# Side-chain preferences of a minibinder for a putative pre-16S rRNA nuclease

A methionine at the end of a helix offered a flexible nonpolar surface on one side of the binding site of the target, a putative pre-16S rRNA nuclease from Chloroflexota. On the other side, a loop ran into a strand with exposed backbone. The binder was a helical protein of 85 residues. All structures and binding effects described here came from computation rather than measurement.

Target sequence: MDPAGLPQGPLLALDLGNRRIGLAFGAAPGLPSVPLGFQERRSLREDVRRIVAVAKERGAMGLVVGMPYSLSGESGEQAALTRGFIKELSKHTDLPIHTVDERYTSVEAERLLREMGARPSRDKGSVDALAATLILERFWIQEGYRADDGSPGGD

Starting binder sequence: GLKKIVDKQLKIAKEEIEKLVKEKGLDKEGIKNLLNATVISFRRFFKRKAKEAKGKEEEFIKEMKKLAKGMVKDFIKLAEEIAKQ

Predicted structure:
């Protein structure tokens, strides 16, 4: 069982916020994600061009974007803004763009940083970057990827 | 297998952190926070692999814990090297 259509190579994950975009890099499915920090939002077009440049520089073969549904699961203003960002991305790159339901990733990122003794309120970019790693991890789980040949025979 | 994959990912993470420090001028607190986020990401990976191996390979779990400890140690050393002037 292999996940049909999954890129075998590197992916760049995005955690879109109102003021910042968190970035994370995954070299291959099922490997640990590397947070890449954040970019401050400026304009939709500038933001997208910089993201495409990062993807190209790191040899990404696809993009993964968190889709922020409301807590009730409804598509709200943030989801609409995210769809607009994805639409603009598609105008500037031919890379496949995947989405992942990420309703709680920023809250979880803050919690995880606090558990390590960090101060998330003083470095919100670390929260954004960590949230991007959670988005990428969620993507691998959502697509059913198995790390290497570790399948135990239970499909 | 797993050690080689982790070593490669650790090298990539170190290079990205060094690049971000140079390009964005992260201070010591920013470096620490980025390293913490990286450690969390790698520890979550190790926890998933250990959970998947539960009841099967006790030595596999022990090896993963050893790699996680080494990773934290390597990142602390990297932070000290970046902080020196």

In the starting model, the binder's first helix followed the target's loop and strand from Leu31 to Phe38 and reached Glu57 and Arg58. Its second helix placed Ile40 among the target's Leu112, Leu113, Met116 and Leu130, while binder Arg44 and Arg48 paired with target Glu137. Each round introduced mutations into the template, meaning the best binder design up to that point.

Round 1. When Ile12→Tyr + Asn33→Tyr + Phe42→Leu + Arg44→Asn was introduced into the starting template, predicted binding was greatly weakened. In the template, Asn33 had hydrogen-bonded to target Asp123, Phe42 had rested on target Pro32, and Arg44 had formed a salt bridge with target Glu137, while Ile12 had no consistent partner. The variant could not be placed reliably on the target, so the loss could not be traced to any one mutation.

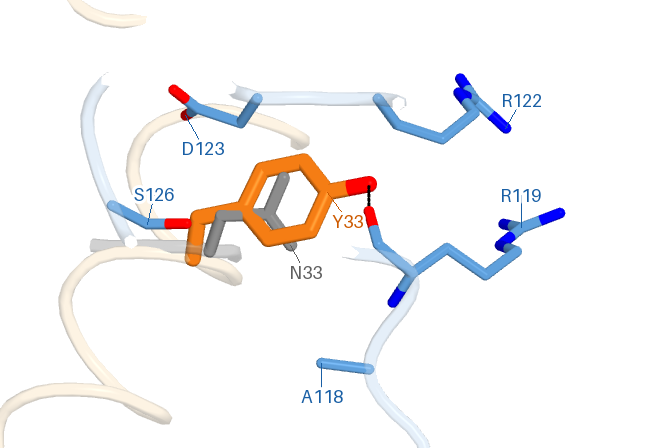
Binder Asn33→Tyr near target Arg119, Asp123 and Ser126, with the old side chain in gray, the new one in orange and target residues in blue. Dashes in these pictures mark polar contacts in a single prediction; the discussion ignores those that don't recur across predictions.

Round 2. Following Gln9→Arg + Leu20→Arg + Ile40→Met, the target was predicted to be bound far worse than by the template. The original side chains had all met nonpolar parts of the target: Leu31 and Pro32, Leu36, and the cluster around Met116, respectively. Long, charged arginines may have suited such surfaces poorly, but no dependable model of the complex emerged to support this.

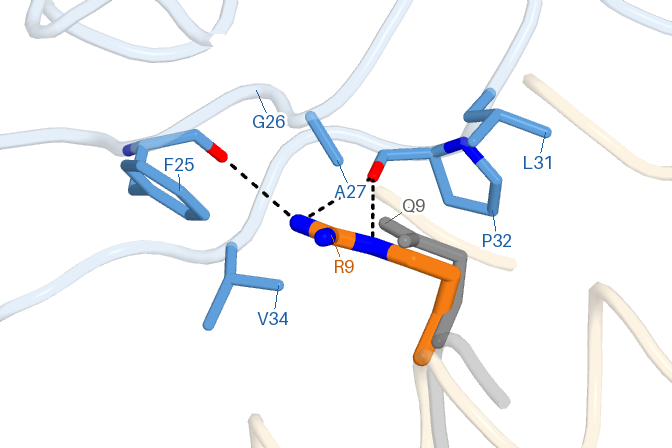
Binder Gln9→Arg beside target Leu31, Pro32 and Val34.

Round 3. After Glu16→Tyr + Thr38→Trp + Ser41→His + Phe42→Trp, the binder was expected to hold the target much more loosely than the template did. The replaced residues had lain along the target from Pro32 to Leu36, with binder Ser41 bonded to the backbone of target Ser33. Every replacement was larger, which suggested crowding, although the bound arrangement remained uncertain.

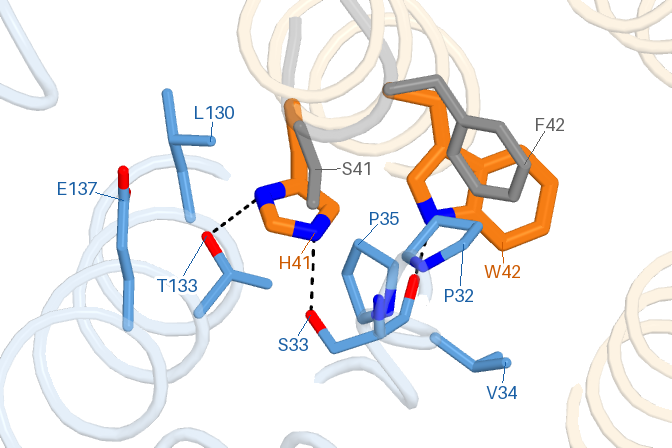
Binder Ser41→His + Phe42→Trp near target Pro32, Ser33, Pro35 and Thr133.

Round 4. Gln9→Ser + Leu20→Asn + Lys24→His + Thr38→Asn improved predicted binding. Where Leu20 had leaned on target Leu36, Asn20 hydrogen-bonded to that residue's backbone. His24 kept the lysine's bond to the backbone of target Phe38 and also packed against that residue, while Ser9 and Asn38 stayed on target Pro32 and Pro35, respectively. A better match to the exposed strand plausibly helped, though the round isolated no single mutation. This variant became the template.

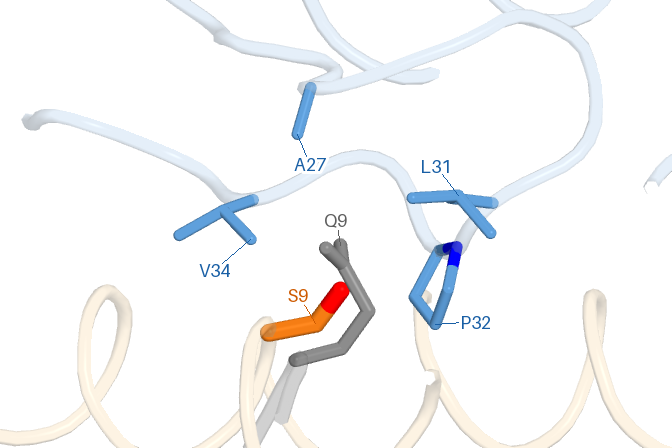
Binder Gln9→Ser beside target Leu31 and Pro32.

Round 5. When Asn20→Lys + Lys32→Leu + Ala37→Val + Glu52→Ala was introduced, modelled binding was weakened. Lys20 still bonded to the backbone of target Leu36, and Val37 added target Pro35 and Ser126 to the alanine's contact with Leu130. Binder Leu32 and Ala52 had no lasting partners. However, binder His24 let go of target Phe38, a loss that may have outweighed the extra packing.

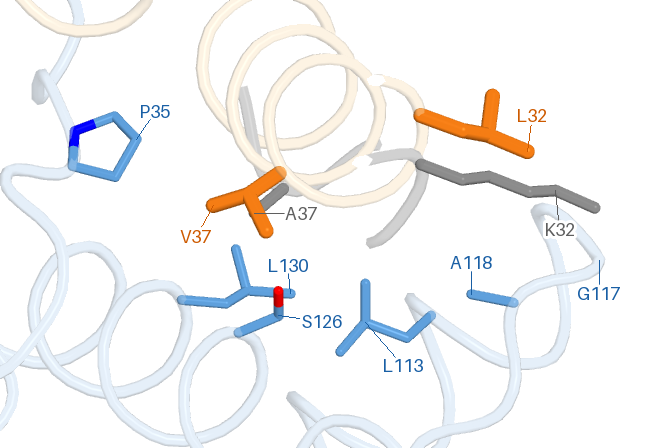
Binder Ala37→Val + Lys32→Leu with target Pro35, Gly117, Ser126 and Leu130.

Round 6. Following Glu16→Val + Gly30→Asp, the target was predicted to be bound about as well as by the template. Val16 stayed against target Leu36 but gave up the glutamate's salt bridge with target Arg58. Asp30 paired with target Arg122 and Lys124, where the glycine had only grazed the surface. The effects may have cancelled or may both have been small, and neither mutation was kept.

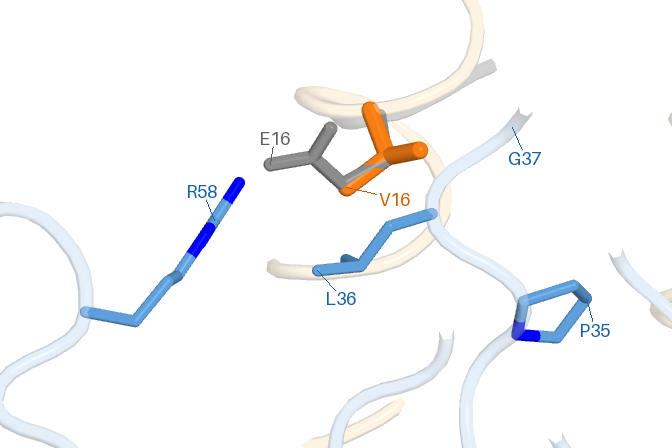
Binder Glu16→Val near target Leu36 and Arg58.

Round 7. After Asn20→Ile, the modelled binder held the target more loosely than the template did. Isoleucine lay against target Leu36, but its side chain could not hydrogen-bond to the backbone there, and binder His24 also lost its bond to target Phe38. This single mutation suggested that polar pairing with the strand was worth more at position 20 than nonpolar contact.

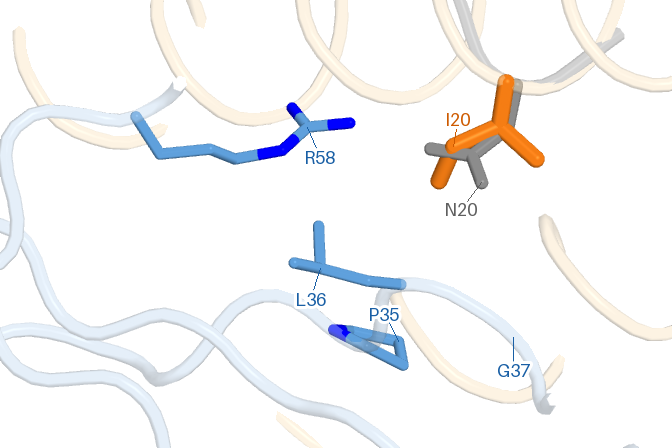
Binder Asn20→Ile near target Leu36 and Gly37, with the old binder superimposed on the new pose.

Round 8. Lys19→Arg had essentially no effect on predicted binding. The lysine's salt bridge with target Glu57 gave way to a hydrogen bond from arginine to the backbone of target Leu36, and binder Glu23 gained a salt bridge with target Arg50. The exchange of polar contacts was apparently even, and the template retained Lys19.

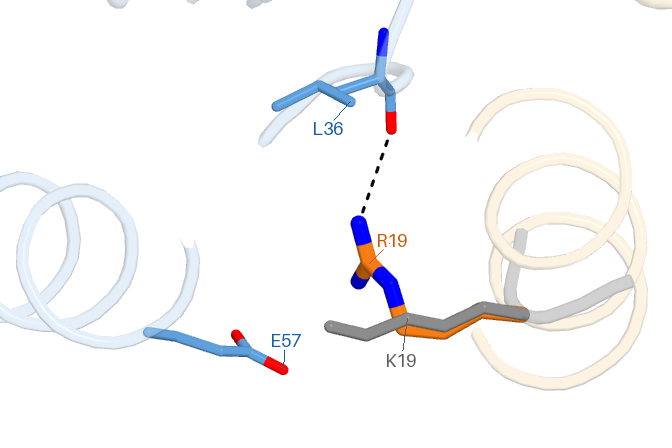
Binder Lys19→Arg with target Leu36 and Glu57.

Round 9. When the reversion Asn38→Thr was introduced, computed binding was left essentially unchanged. Both small polar side chains sat against target Pro35, and contacts elsewhere were both gained and lost. The asparagine therefore seemed unlikely to have driven the improvement in round 4, although it remained in the template.

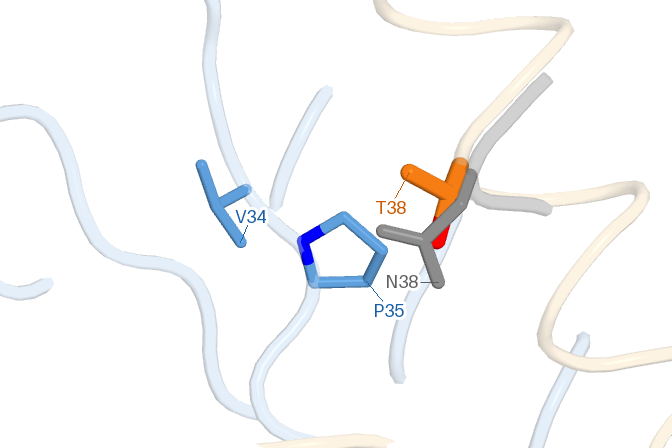
Binder Asn38→Thr beside target Val34 and Pro35.

Round 10. Following Glu16→Phe, the target was predicted to be bound better than by the template. Like the glutamate, the ring lay against target Leu36 and Arg58, though without a salt bridge, and binder Asn20 gained a bond to the backbone of target Phe38. A broad aromatic face can cover both a leucine and the flat end of an arginine, which may explain why it did more than the smaller valine appeared to do in round 6. Phe16 was carried forward.

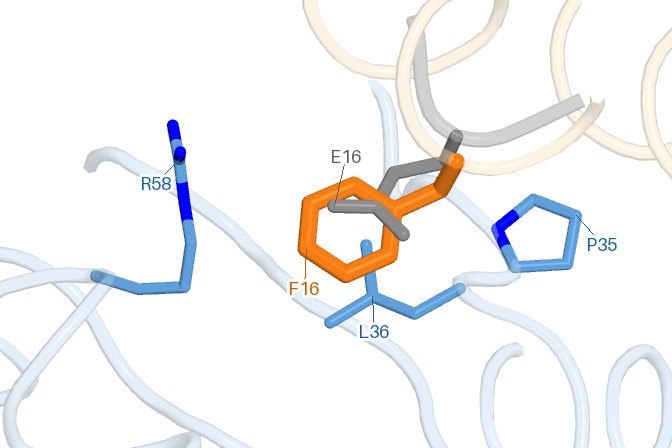
Binder Glu16→Phe with target Pro35, Leu36 and Arg58.

Round 11. After Ile12→Tyr + His24→Trp + Lys32→Leu, the binder was expected to hold the target far more loosely than the template did. Trp24 met target Leu23 and Gln39 instead of Phe38, whose backbone also lost its bond to binder Asn20. Tyr12 touched target Ala27 as well as Phe25, and Leu32 made no persistent contact. Disengagement from the strand was a plausible cause, but the tryptophan was not tested alone.

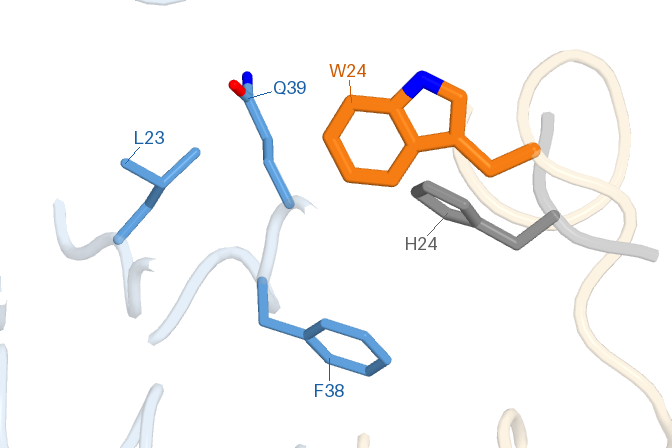
Binder His24→Trp near target Leu23, Phe38 and Gln39, with the old binder superimposed on the new pose.

Round 12. Phe42→Tyr weakened predicted binding. Either ring rested on target Pro32, and no other contact changed, so the contacts did not explain the result. One possibility was that the added hydroxyl had to shed water near this nonpolar surface without finding a new partner.

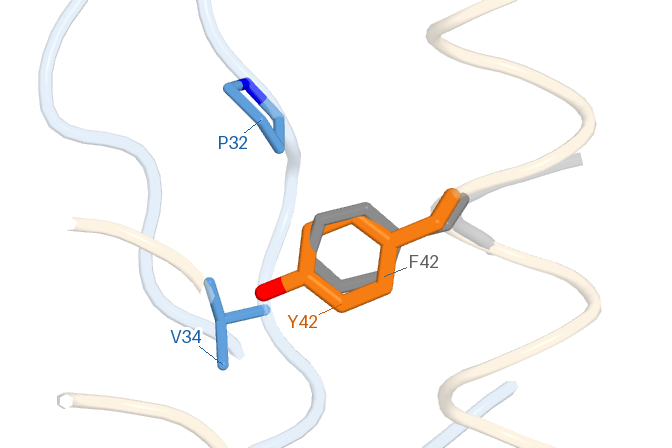
Binder Phe42→Tyr beside target Pro32 and Val34.

Round 13. When Asn36→Tyr + Ser41→Ala was introduced, modelled binding was improved. Tyr36 preserved the asparagine's contact with target Met116 and extended to Ala118. Ala41 gave up the serine's hydrogen bond to the backbone of target Ser33 and settled against Pro35. Both changes plausibly improved nonpolar fit, since aromatic rings pair well with methionine and a methyl group suits proline. Their shares were not separated, and both entered the template.

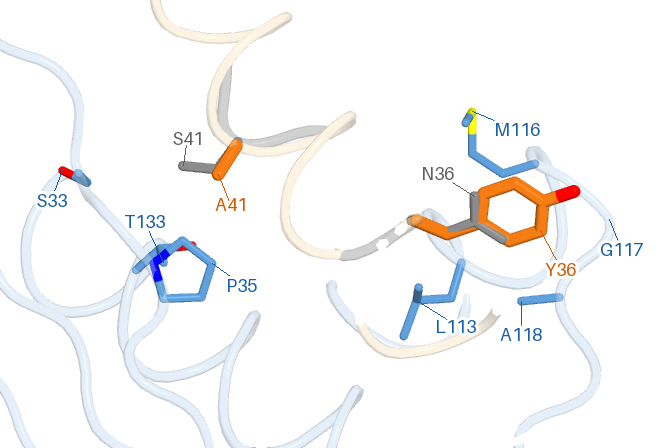
Binder Asn36→Tyr + Ser41→Ala with target Ser33, Pro35, Met116 and Ala118.

Round 14. Following Val21→Leu + Tyr36→Asp + Ala41→Ser, the target was predicted to be bound far worse than by the template. Asp36 reached target Met116 but not Ala118, Ser41 recovered its bond to target Ser33, and position 21 remained without a partner. The binder shifted, and its Ser9 and Ile12 left target Pro32 and Phe25. A charge beside the methionine may have been costly, although altered packing within the binder could also have contributed.

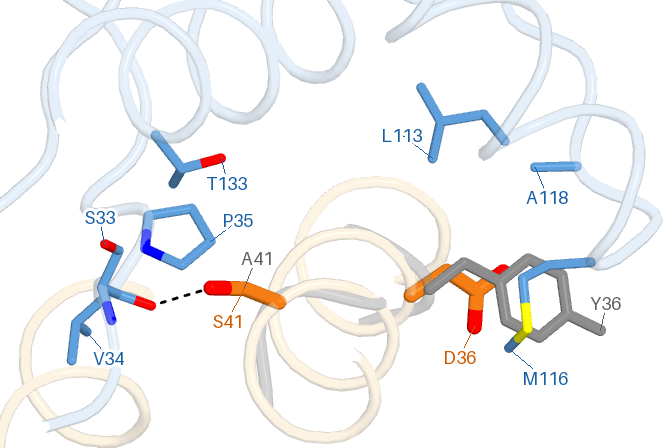
Binder Tyr36→Asp + Ala41→Ser with target Ser33, Pro35, Met116 and Ala118.

Round 15. After Ile12→Arg + Asn33→Met + Phe45→Asn, the computed hold on the target was much looser than the template's. Ile12 had contacted target Phe25, Asn33 had bonded to the backbone of target Arg119, and Phe45 had covered target Leu31 and Pro32. Each mutation swapped nonpolar character for polar or the reverse, a likely mismatch, but the variant adopted no trustworthy position in which to examine new contacts.

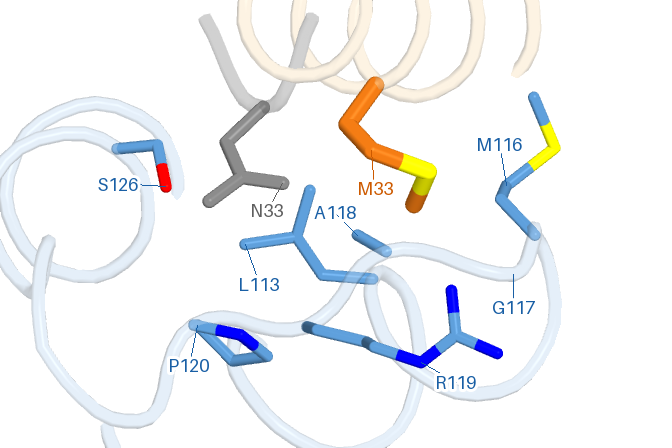
Binder Asn33→Met near target Ala118 and Arg119, with the variant superimposed on the earlier design's pose.

Round 16. Phe16→Glu + Asn20→Gln + His24→Lys greatly weakened predicted binding. Glu16 restored the salt bridge with target Arg58 but did not pack against it. Gln20 bonded to the backbone of target Leu36 but not Phe38, and Lys24 kept the bond to target Phe38 without the histidine's packing. Together these changes suggested that close fit along the strand mattered beyond the mere presence of polar partners.

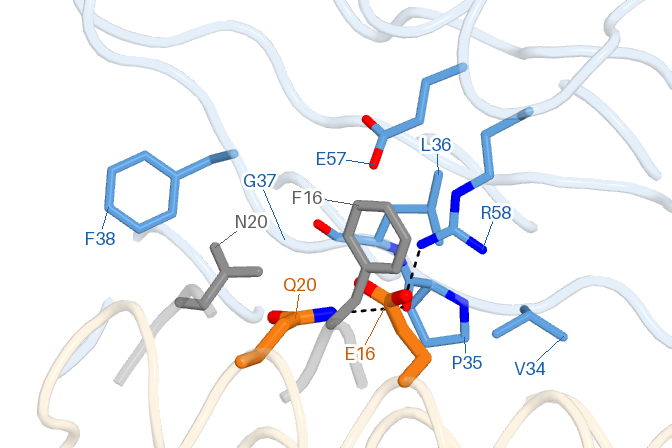
Binder Phe16→Glu + Asn20→Gln near target Leu36, Phe38 and Arg58.

Round 17. When Ser9→Val + Ile12→Thr + Arg48→Glu + Lys51→Met was introduced, computed binding fell sharply. The charge reversal at position 48 replaced a salt bridge to target Glu137 with one to Arg146. Thr12 met target Val34 instead of Phe25, Val9 stayed on target Pro32, and Met51 found no regular partner. Leaving target Glu137 or Phe25 could each have contributed.

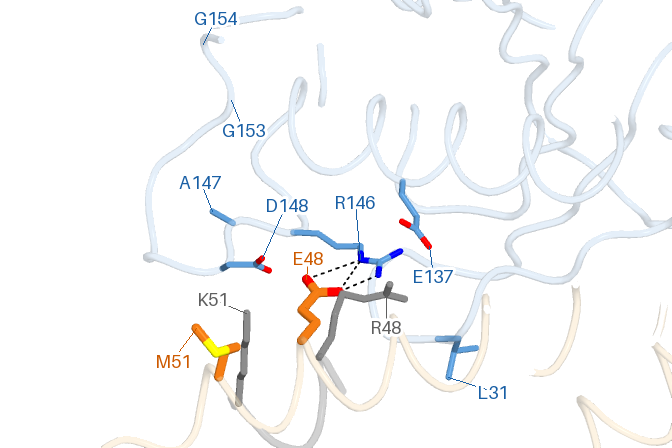
Binder Arg48→Glu + Lys51→Met with target Leu31, Glu137 and Arg146.

Round 18. Following Lys8→Glu + Phe60→Leu + Met64→Leu, the target was predicted to be bound better than by the template. None of these positions made sustained contact with the target before or after, and the only new contact was binder Glu29 lying against target Arg119. The interface thus explained little, although the leucines in the third helix may have adjusted how it supported the other helices. All three mutations were adopted.

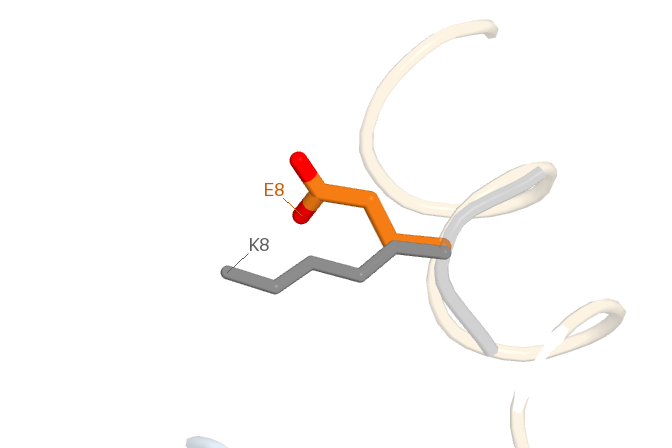
Binder Lys8→Glu, with no target residue close enough to be drawn.

Round 19. After Asn33→Asp + Phe45→Val, the binder was expected to hold the target far more loosely than the template did. Asp33 touched target Ala118 but lost the bond to the Arg119 backbone, perhaps because a carboxylate cannot donate a hydrogen bond as an amide can. The smaller Val45 still met target Leu31 and Pro32, while binder Ser9 and Glu29 parted from target Pro32 and Arg119. Either mutation could have been responsible, and neither was kept.

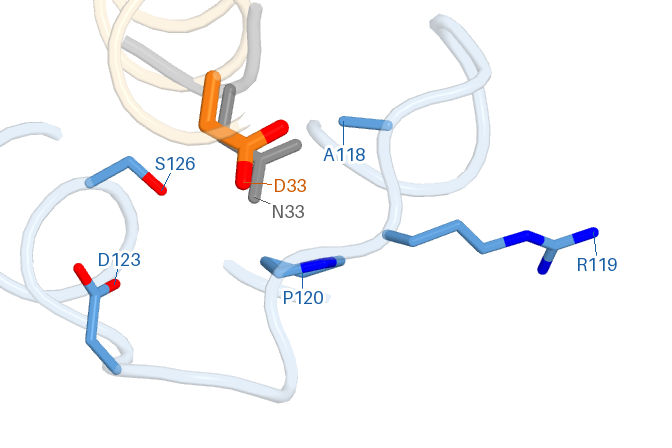
Binder Asn33→Asp near target Ala118, Arg119 and Asp123.

The best design overall was the template established in round 18, which was predicted to bind far better than the starting design. It carried Lys8→Glu + Gln9→Ser + Glu16→Phe + Leu20→Asn + Lys24→His + Asn36→Tyr + Thr38→Asn + Ser41→Ala + Phe60→Leu + Met64→Leu, and its interface was modelled with confidence.

Final binder sequence: GLKKIVDESLKIAKEFIEKNVKEHGLDKEGIKNLLYANVIAFRRFFKRKAKEAKGKEEELIKELKKLAKGMVKDFIKLAEEIAKQ

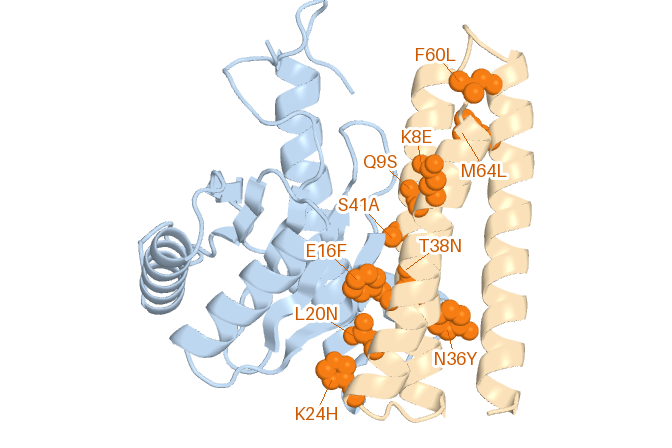
The whole final complex, with the target in pale blue, the binder in pale orange and the side chains that differ from the start as orange spheres.

Along the binder's first helix, the predictions favored phenylalanine at position 16 over target Leu36 and Arg58, and a short amide at position 20 to bond with the strand backbone. Both preferences rested on single mutations. Histidine at 24 against target Phe38 and isoleucine at 12 against target Phe25 were supported only by combined changes.

Along the second helix, the favored design set Tyr36, Val39 and Ile40 around target Met116, a small Ala41 against target Pro35, and phenylalanines at 42 and 45 over the target loop at Pro32. Asparagine and threonine served about equally at 38. Polar contacts flanked this nonpolar core, with binder Asn33 on the backbone of target Arg119 and binder Arg44 and Arg48 opposite target Glu137, though these were never varied alone.

The predictions disfavored isoleucine at binder position 20 and tyrosine at 42. Less certainly, because the mutations came in groups, they argued against bulky residues at 24, 38 and 41, acids at 33, 36 and 48, and loss of the ring at 45. New salt bridges at the rim brought no evident gain. Overall, they favored close nonpolar packing joined to hydrogen bonds with the target's exposed backbone.